Substitutions in an antibody Fv against a helix-turn-helix protein

The target is a DNA-binding helix-turn-helix protein from the Terrabacteria group, or possibly one domain of it.

Target sequence (residues named without a prefix): MDVRNKIKQIRLQSLLSQQDFAKQINVSFCTVNRWENGKAIPNYKALSNIKDFCKKRGIAFDVDIIHVEESK

Starting Fv (heavy chain H: and light chain L:, each numbered sequentially): VH: EVQLVQSGAEVKKPGSSVKVSCKASGYSFTDYDLSWVRQAPGQGLEWMGVIFPEAGKANYAQKFQGRVTITADESTSTAYMELSSLRSEDTAVYYCARGGSDDFNPLDYWGQGTLVTVSS VL: NFMLTQPHSVSESPGKTVTISCTRSSGSIEDSYVQWYQQRPGSAPTTVIYEDDKRPSGVPDRFSGSIDSSSNSASLTISGLKTEDEADYYCQSIDVSLYALVFGGGTKLTVL

Structure prediction before any mutation:
């Protein structure tokens, strides 16, 4: 599942509009719209905020947004 | 002022490794991802991968998977790119570049570049 | 997995207009925003267009970006060419499925 579909799934599961979801994760409405339409992809700070949002609500943020490797 | 200052030029032999540093200043290091982009002489820009400094995680272009390691040291606000098993084709200028405030791109701030020459 | 194809070189006279194309090989050019970078000889690239058609602060309005869905391409247009515009230009987009940046092959602009 690509990141755009995953973000939309999380938002719809939480019963939030794009605007209300954006407020919860501290970004603009336009930012959420860009992500859900595939125009842009979130940076890691934004992904971390979405992950925290999911943790607080018991939503699975399933996760590795693909092939991210831990580096040391 | 946002600045990305890279380590100096290197001359390496085939089969060895190189580690290039990129010291960030003027912003919160963990709030932005850093990409590494290289440019062989007379050639175009080639994205190598990205580090997510807060998580200590990286994502790599498939071409470099297995030869590149990108790391970050939050305490010094410094990212590193190490490329192993060097070949003459790896001769290039290597750049670090910072991503956007919410999005992965554009790459808004670039380091000055580090020339790595691989020669026998 | 897609490629962005640019002409290798373009040239035009000072004061004229040039357009540099950037064609996406698979999927739609409209699927993801396109950025444009300028690289002068010996320097790091700088952003001249982001999100298809927006200019960062300090970039002159003679630089413009556009999208043509019918040719599946993006374009950088530079009007009123100056000798300082002589540089390499790269388009860039994202591959959402790979979480990766994709650069075009680059275009050398010569101002004659």
């Amino acid at each position: 599942m690509d990141v755009r579909n995953k973000i939309k799934q999380i938002r719809l599961q939480s019963l939030l509009s794009q605007q209300d979801f954006a407020k919860q994760i501290n970004v603009s409405f336009c930012t959420v719209n860009r992500w859900e339409n595939g125009k842009a992809i979130p940076n890691y700070k934004a992904l971390s905020n979405i992950k925290d949002f999911c943790k607080k609500r018991g939503i699975a943020f399933d996760v590795d947004i693909i092939h991210v490797e831990e580096s040391k | 002022e946002v600045q990305l200052v890279q380590s100096g030029a290197e001359v390496k032999k085939p089969g060895s490794s190189v580690k290039v540093s990129c010291k960030a200043s003027g912003y919160s290091f963990t709030d932005y991802d850093l990409s590494w982009v290289r440019q062989a002489p007379g050639q175009g820009l080639e994205w190598m991968g990205v580090i997510f400094p807060e998580a200590g995680k990286a994502n790599y272009a498939q071409k470099f998977q297995g030869r590149v390691t990108i790391t970050a040291d939050e305490s010094t606000s410094t990212a590193y790119m190490e490329l192993s098993s060097l070949r003459s084709e790896d001769t290039a200028v290597y750049y670090c570049a910072r991503g956007g405030s919410d999005d992965f791109n554009p790459l808004d701030y670039w380091g000055q570049g580090t020339l790595v020459t691989v020669s026998s | 997995n897609f490629m962005l194809t640019q002409p290798h070189s373009v040239s035009e006279s000072p004061g004229k207009t040039v357009t540099i194309s950037c064609t996406r090989s698979s999927g739609s050019i409209e699927d993801s925003y396109v950025q444009w970078y300028q690289q002068r000889p010996g320097s790091a690239p700088t952003t001249v267009i982001y999100e298809d058609d927006k200019r960062p602060s300090g970039v002159p309005d003679r630089f413009s970006g556009s999208i043509d869905s019918s040719s599946n391409s993006a374009s950088l247009t530079i009007s009123g060419l100056k000798t300082e515009d002589e540089a390499d230009y790269y388009c860039q987009s994202i591959d959402v499925s790979l979480y990766a940046l994709v650069f075009g092959g680059g275009t050398k602009l010569t101002v004659l």

Every structure and binding outcome here is a computed prediction, and none comes from an experiment.

1. Is binding to the target enhanced by H:Asp33→Ile? Prediction: No, it is greatly diminished. In the starting design, our baseline, this CDR-H1 aspartate rests against target Asn43 and hydrogen-bonds to the backbone of Tyr44. The variant cannot be placed reliably on the target. An isoleucine side chain cannot make that hydrogen bond, which may explain the loss, and the aspartate stays.

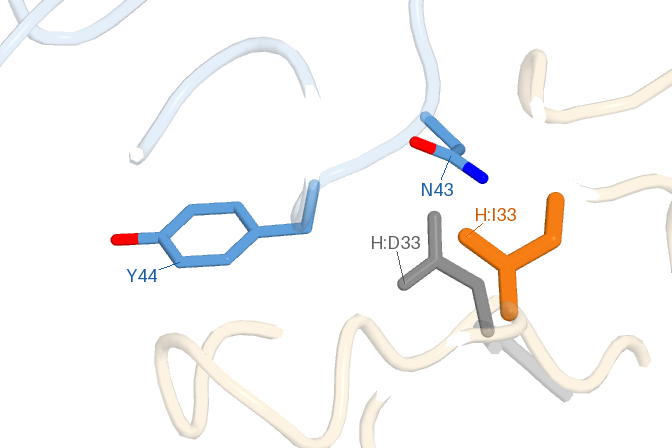
H:Asp33→Ile, with the old side chain in gray, the new one in orange, and target Asn43 and Tyr44 in blue. Here and below, any dashes link polar atoms that lie close in one sampled model; the description keeps to bonds found in a majority of the models.

2. Does H:Gly100→Thr strengthen the binder's hold on the target? Prediction: No, binding gets weaker. This CDR-H3 glycine uses its backbone to hydrogen-bond to target Asn43, and with threonine the binding arrangement becomes uncertain. A side chain branched so close to the backbone may disturb the shape of the loop. The baseline stands.

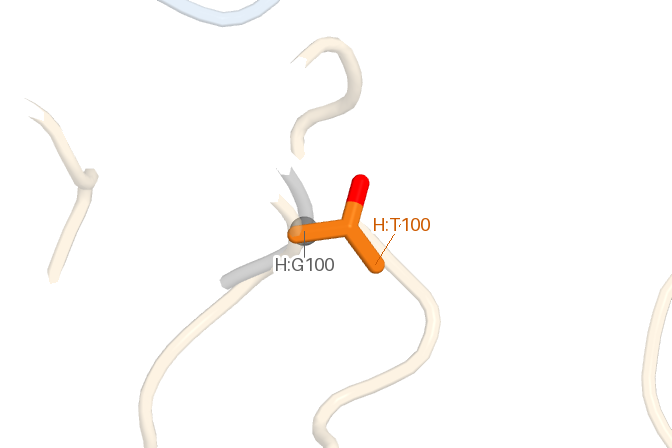
H:Gly100→Thr, with no target residue near enough to be drawn.

3. Does the variant with H:Asp33→Ser and L:Ser32→Ala bind more strongly? Prediction: No, it appears to bind far more weakly. Both original side chains hydrogen-bond to the target's backbone, H:Asp33 at Tyr44 and L:Ser32 at Gly38, and no dependable complex emerges without them. Serine may be too short to replace aspartate, and alanine has no hydroxyl. We cannot divide the blame, though round 1 casts suspicion on the heavy-chain change. Neither is kept.

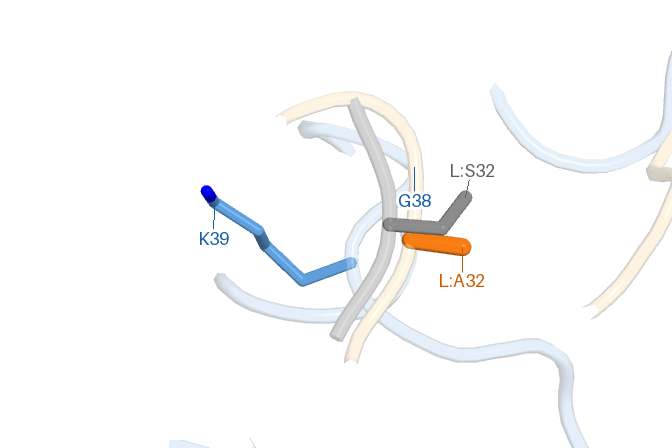
L:Ser32→Ala beside target Gly38 and Lys39.

4. Will the target be bound less tightly after H:Asp31→Trp? Prediction: Yes, much less tightly. This CDR-H1 aspartate lies against target Lys45, a negative charge beside a positive one. The variant's contacts are too uncertain to read, but a bulky, neutral ring plausibly forfeits that attraction or crowds the lysine. We keep the aspartate.

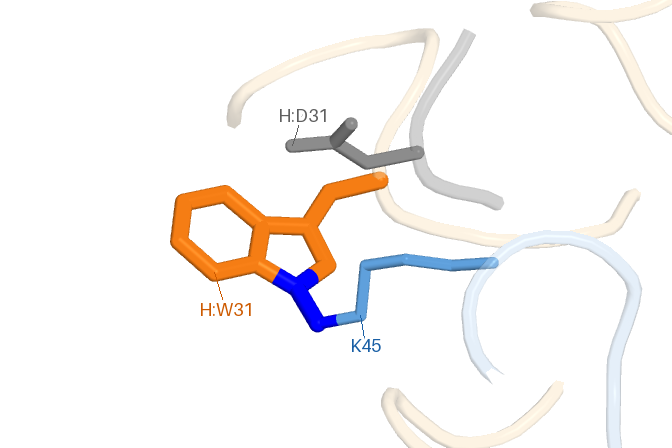
H:Asp31→Trp beside target Lys45.

5. What is the net effect of giving the baseline H:Gly56→Ile and H:Asp102→Pro? Prediction: A net gain in binding. In CDR-H2, H:Ile56 retains glycine's backbone pairing with target Ser71, adds further hydrogen bonding to it, and settles against Ser71 and Lys72. In CDR-H3, H:Pro102 gives up aspartate's hydrogen bond and contact with Thr31 to lean on Val27 and Trp35, while keeping the backbone bond to Asn43. Nearby, H:Asp103 gains packing against Arg34, and the H:Ser101 backbone loses its bond to Asn43. Added nonpolar contact over preserved backbone pairing is a likely reason, though either substitution could be responsible. Both enter the baseline.

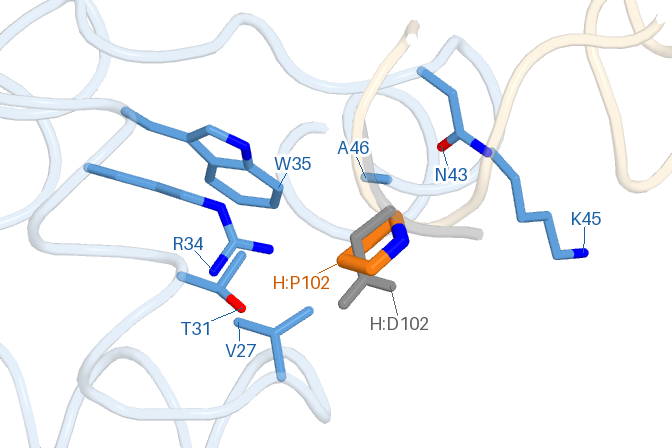
H:Asp102→Pro among target residues including Val27, Thr31, Trp35 and Asn43.

6. Is this a worse binder than the baseline after H:Lys57→Ile? Prediction: No, it binds about the same. The lysine lies along target Val68 and Glu70, while isoleucine keeps Val68 and exchanges Glu70 for Tyr44. A hydrophobic contact seems to offset the loss of an oppositely charged neighbour. Lysine remains.

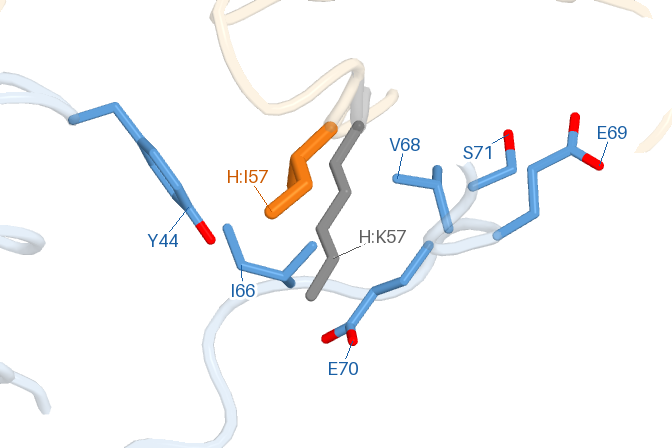
H:Lys57→Ile near target Tyr44, Ile66, Val68 and Glu70.

7. Is binding enhanced by H:Ala55→Thr together with L:Tyr99→Glu? Prediction: No, it is sharply diminished. H:Ala55 touches target Tyr44, while L:Tyr99, in CDR-L3, sits among Ile41, Leu47 and Ile66 and hydrogen-bonds to the Pro42 backbone. The variant has no trustworthy placement. Putting a charge into that hydrophobic patch is probably costly, although the threonine may contribute too. Both are dropped.

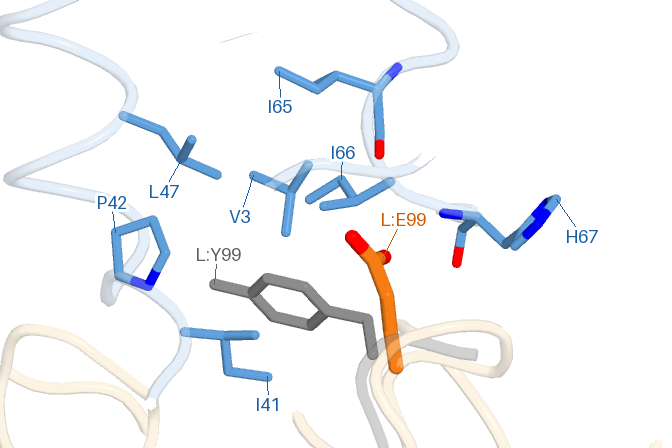
L:Tyr99→Glu among target residues including Ile41, Pro42, Leu47 and Ile66.

8. Does H:Gly100→Ser strengthen the hold on the target? Prediction: Yes, it strengthens binding. Serine makes the same backbone hydrogen bond to target Asn43 as glycine, so the contacts do not explain the gain. Recall threonine in round 2: perhaps a small, unbranched side chain steadies the loop, while an extra methyl group is too much. Serine joins the baseline.

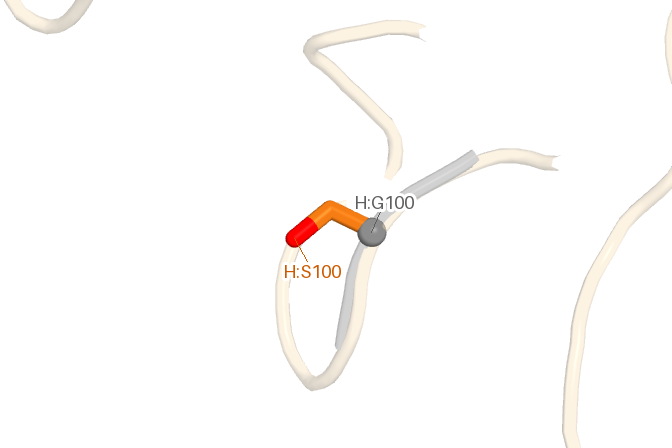
H:Gly100→Ser, with no target residue close enough to appear.

9. Does the variant with H:Pro102→Asp and L:Glu30→Arg bind more strongly? Prediction: No, it appears to bind much more weakly. The first change removes the proline that lies against target Val27 and Trp35. The second reverses the charge of a CDR-L1 residue whose backbone bonds to Lys39. The new contacts cannot be assigned with confidence. Since the starting design accommodates H:Asp102, repulsion between arginine and Lys39 is a reasonable suspect, but it is not tested alone. The baseline is unchanged.

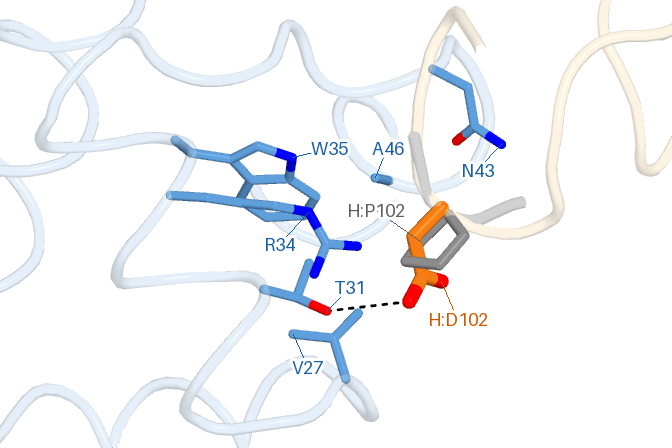
H:Pro102→Asp near target Val27, Thr31, Trp35 and Asn43.

10. Will the target be bound less tightly after L:Val96→Trp and L:Tyr99→Met? Prediction: Yes, far less tightly. L:Val96 fits against target Asp2, Gly38 and Ile41, next to the patch that L:Tyr99 covers. No convincing complex results, so we can only infer a cause. Tryptophan may be too large, and methionine, though hydrophobic, lacks both the ring and the hydroxyl that reaches Pro42. Neither is carried forward.

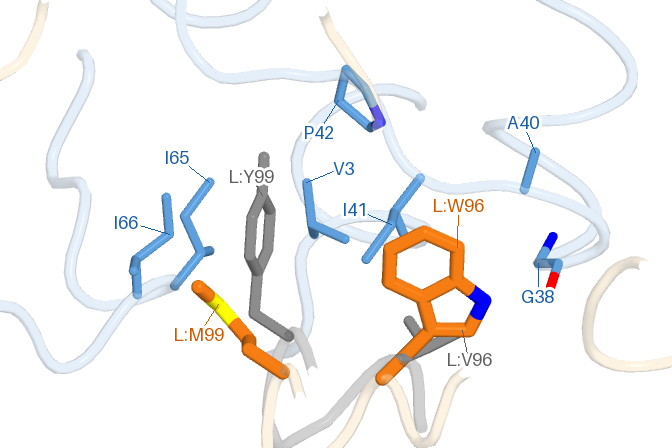
L:Val96→Trp and L:Tyr99→Met near target Val3, Gly38, Ile41, Pro42 and Ile66.

11. What is the net effect of H:Phe52→Tyr with H:Pro106→Leu? Prediction: A net gain in binding. H:Phe52 contacts target Tyr44, Ile66 and Val68, whereas tyrosine keeps only Tyr44. Neither proline nor leucine at H:106 has a lasting target contact, so direct contacts offer no explanation. Elsewhere, H:Ser101 gains a hydrogen bond to Asn43, H:Pro102 meets Thr31, and H:Phe104 meets Asn43, while L:Glu30, L:Ser32 and L:Tyr33 lose hydrogen bonds to the Gly38–Lys39 stretch. CDR-H3 may be seating itself better, through either substitution or both. The pair enters the baseline.

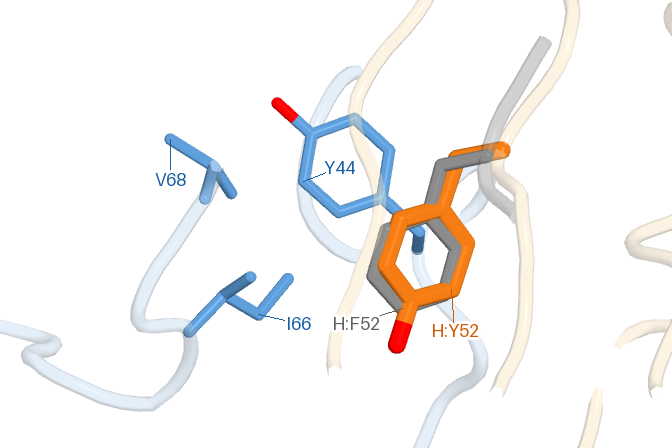
H:Phe52→Tyr beside target Tyr44, Ile66 and Val68.

12. Is this a worse binder after H:Phe104→Ser and L:Tyr99→Ile? Prediction: Yes, it binds far worse. H:Ser104 keeps the backbone pairing with target Ile41 and the contact with Asn43, but loses phenylalanine's packing against Ile41. L:Ile99 still touches Ile41 and Ile65, but loses tyrosine's contacts with Val3 and Leu47 and its bond to Pro42. The H:Ser100 bond to Asn43, the L:Asp31 bond to Arg4 and a salt bridge from L:Glu30 to Lys39 also go. Contacts gained along Gly38 to Ala40 apparently cannot compensate. The hydrophobic patch seems to need aromatic cover, though we cannot say which ring matters more. Both rings stay.

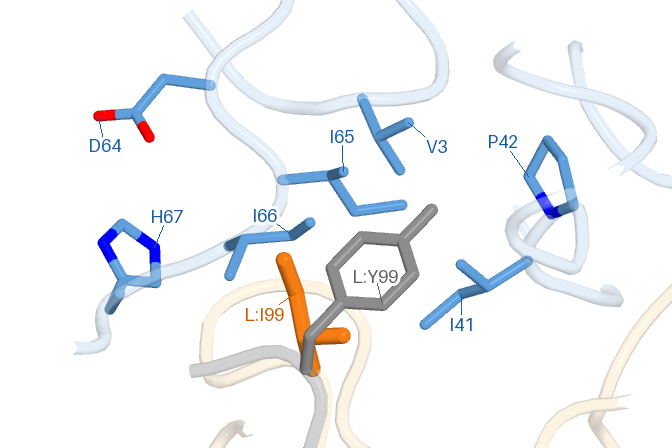
L:Tyr99→Ile among target residues including Val3, Ile41, Pro42 and Ile65.

13. Is binding enhanced by H:Asn59→Ser? Prediction: No, it is essentially unaltered. Asparagine and serine alike only graze target His67, so exchanging these small polar side chains probably puts little at stake. The baseline keeps asparagine.

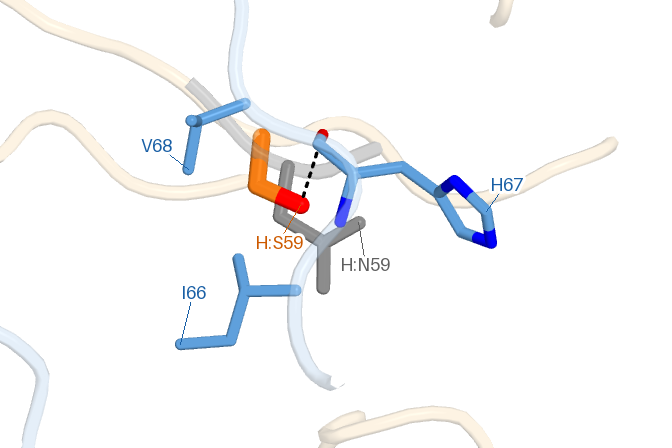
H:Asn59→Ser beside target Ile66, His67 and Val68.

14. Do H:Ala55→Leu and L:Asp31→Leu strengthen the binder's hold? Prediction: No, binding gets weaker. H:Ala55 has no persistent contact in this baseline, and leucine there merely brushes target Ser48 and Glu70. At L:31, the backbone hydrogen bond to Arg4 survives. These contacts leave the loss unexplained, although removing a negative charge near an arginine could play a part. Neither leucine is kept.

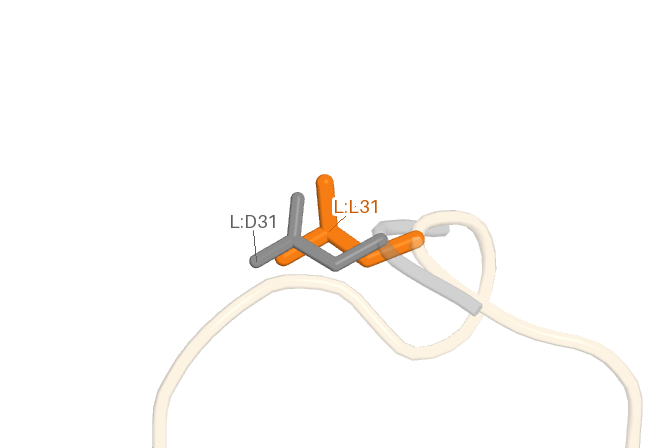
L:Asp31→Leu, with no target residue within drawing distance.

15. Does the variant with H:Lys57→Thr and H:Ala58→Val bind more strongly? Prediction: No, it appears comparable. Threonine trades lysine's contact with target Val68 for Tyr44 and Ile66. Valine settles against Val68, where alanine only skims His67, Val68 and Glu69. The packing seems to be redistributed to no advantage, and the baseline stands.

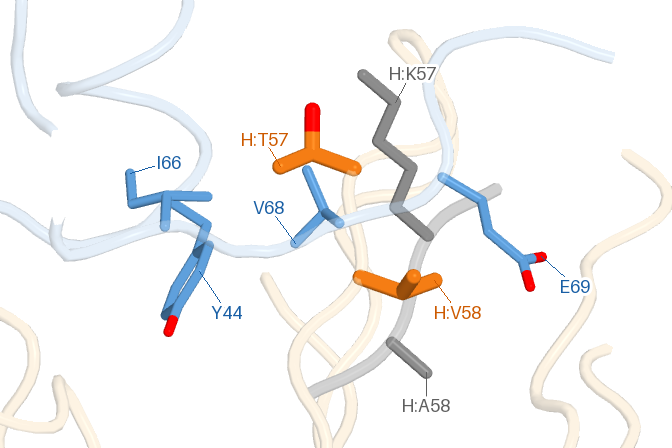
H:Lys57→Thr and H:Ala58→Val near target Tyr44, Ile66, Val68 and Glu69.

The best design overall comes from round 11 and carries H:Phe52→Tyr, H:Gly56→Ile, H:Gly100→Ser, H:Asp102→Pro and H:Pro106→Leu. It is predicted to bind far better than the starting design, with a confidently modelled interface.

Final sequence: VH: EVQLVQSGAEVKKPGSSVKVSCKASGYSFTDYDLSWVRQAPGQGLEWMGVIYPEAIKANYAQKFQGRVTITADESTSTAYMELSSLRSEDTAVYYCARGSSPDFNLLDYWGQGTLVTVSS VL: NFMLTQPHSVSESPGKTVTISCTRSSGSIEDSYVQWYQQRPGSAPTTVIYEDDKRPSGVPDRFSGSIDSSSNSASLTISGLKTEDEADYYCQSIDVSLYALVFGGGTKLTVL

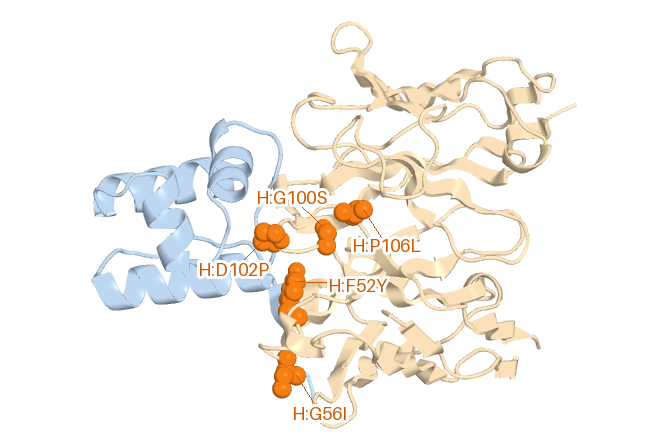
The whole final complex, with the target in pale blue, the binder in pale orange, and side chains that differ from the start as orange spheres.

So what does this target want from a binder? The predictions favor aromatic side chains over its hydrophobic patch. H:Phe104 lies on Ile41, and L:Tyr99 covers Val3, Ile41, Leu47 and Ile65 while bonding to the Pro42 backbone. In the rest of CDR-H3, they favor a small serine at H:100 and a loop that hydrogen-bonds to Asn43, with H:Pro102 against Val27 and Thr31 and the acidic H:Asp103 engaging Arg34 and Trp35. In CDR-H2, the favored design sets an aromatic H:Tyr52 on Tyr44 and a nonpolar H:Ile56 along Ser71, though these two, like H:Pro102 and H:Leu106, are supported only by paired substitutions.

Around that core, the predictions favor acids facing the target's lysines: H:Asp31 and H:Glu54 at Lys45, and L:Glu30 and L:Asp52 at Lys39. They also favor keeping H:Asp33, although it is not among the final contacts. They count against tryptophan at H:31, threonine at H:100, the leucine pair at H:55 and L:31, and every tested combination that replaces L:Tyr99 or reverses the charge of L:Glu30. The substitutions tried at H:57 to H:59 make little difference to predicted binding.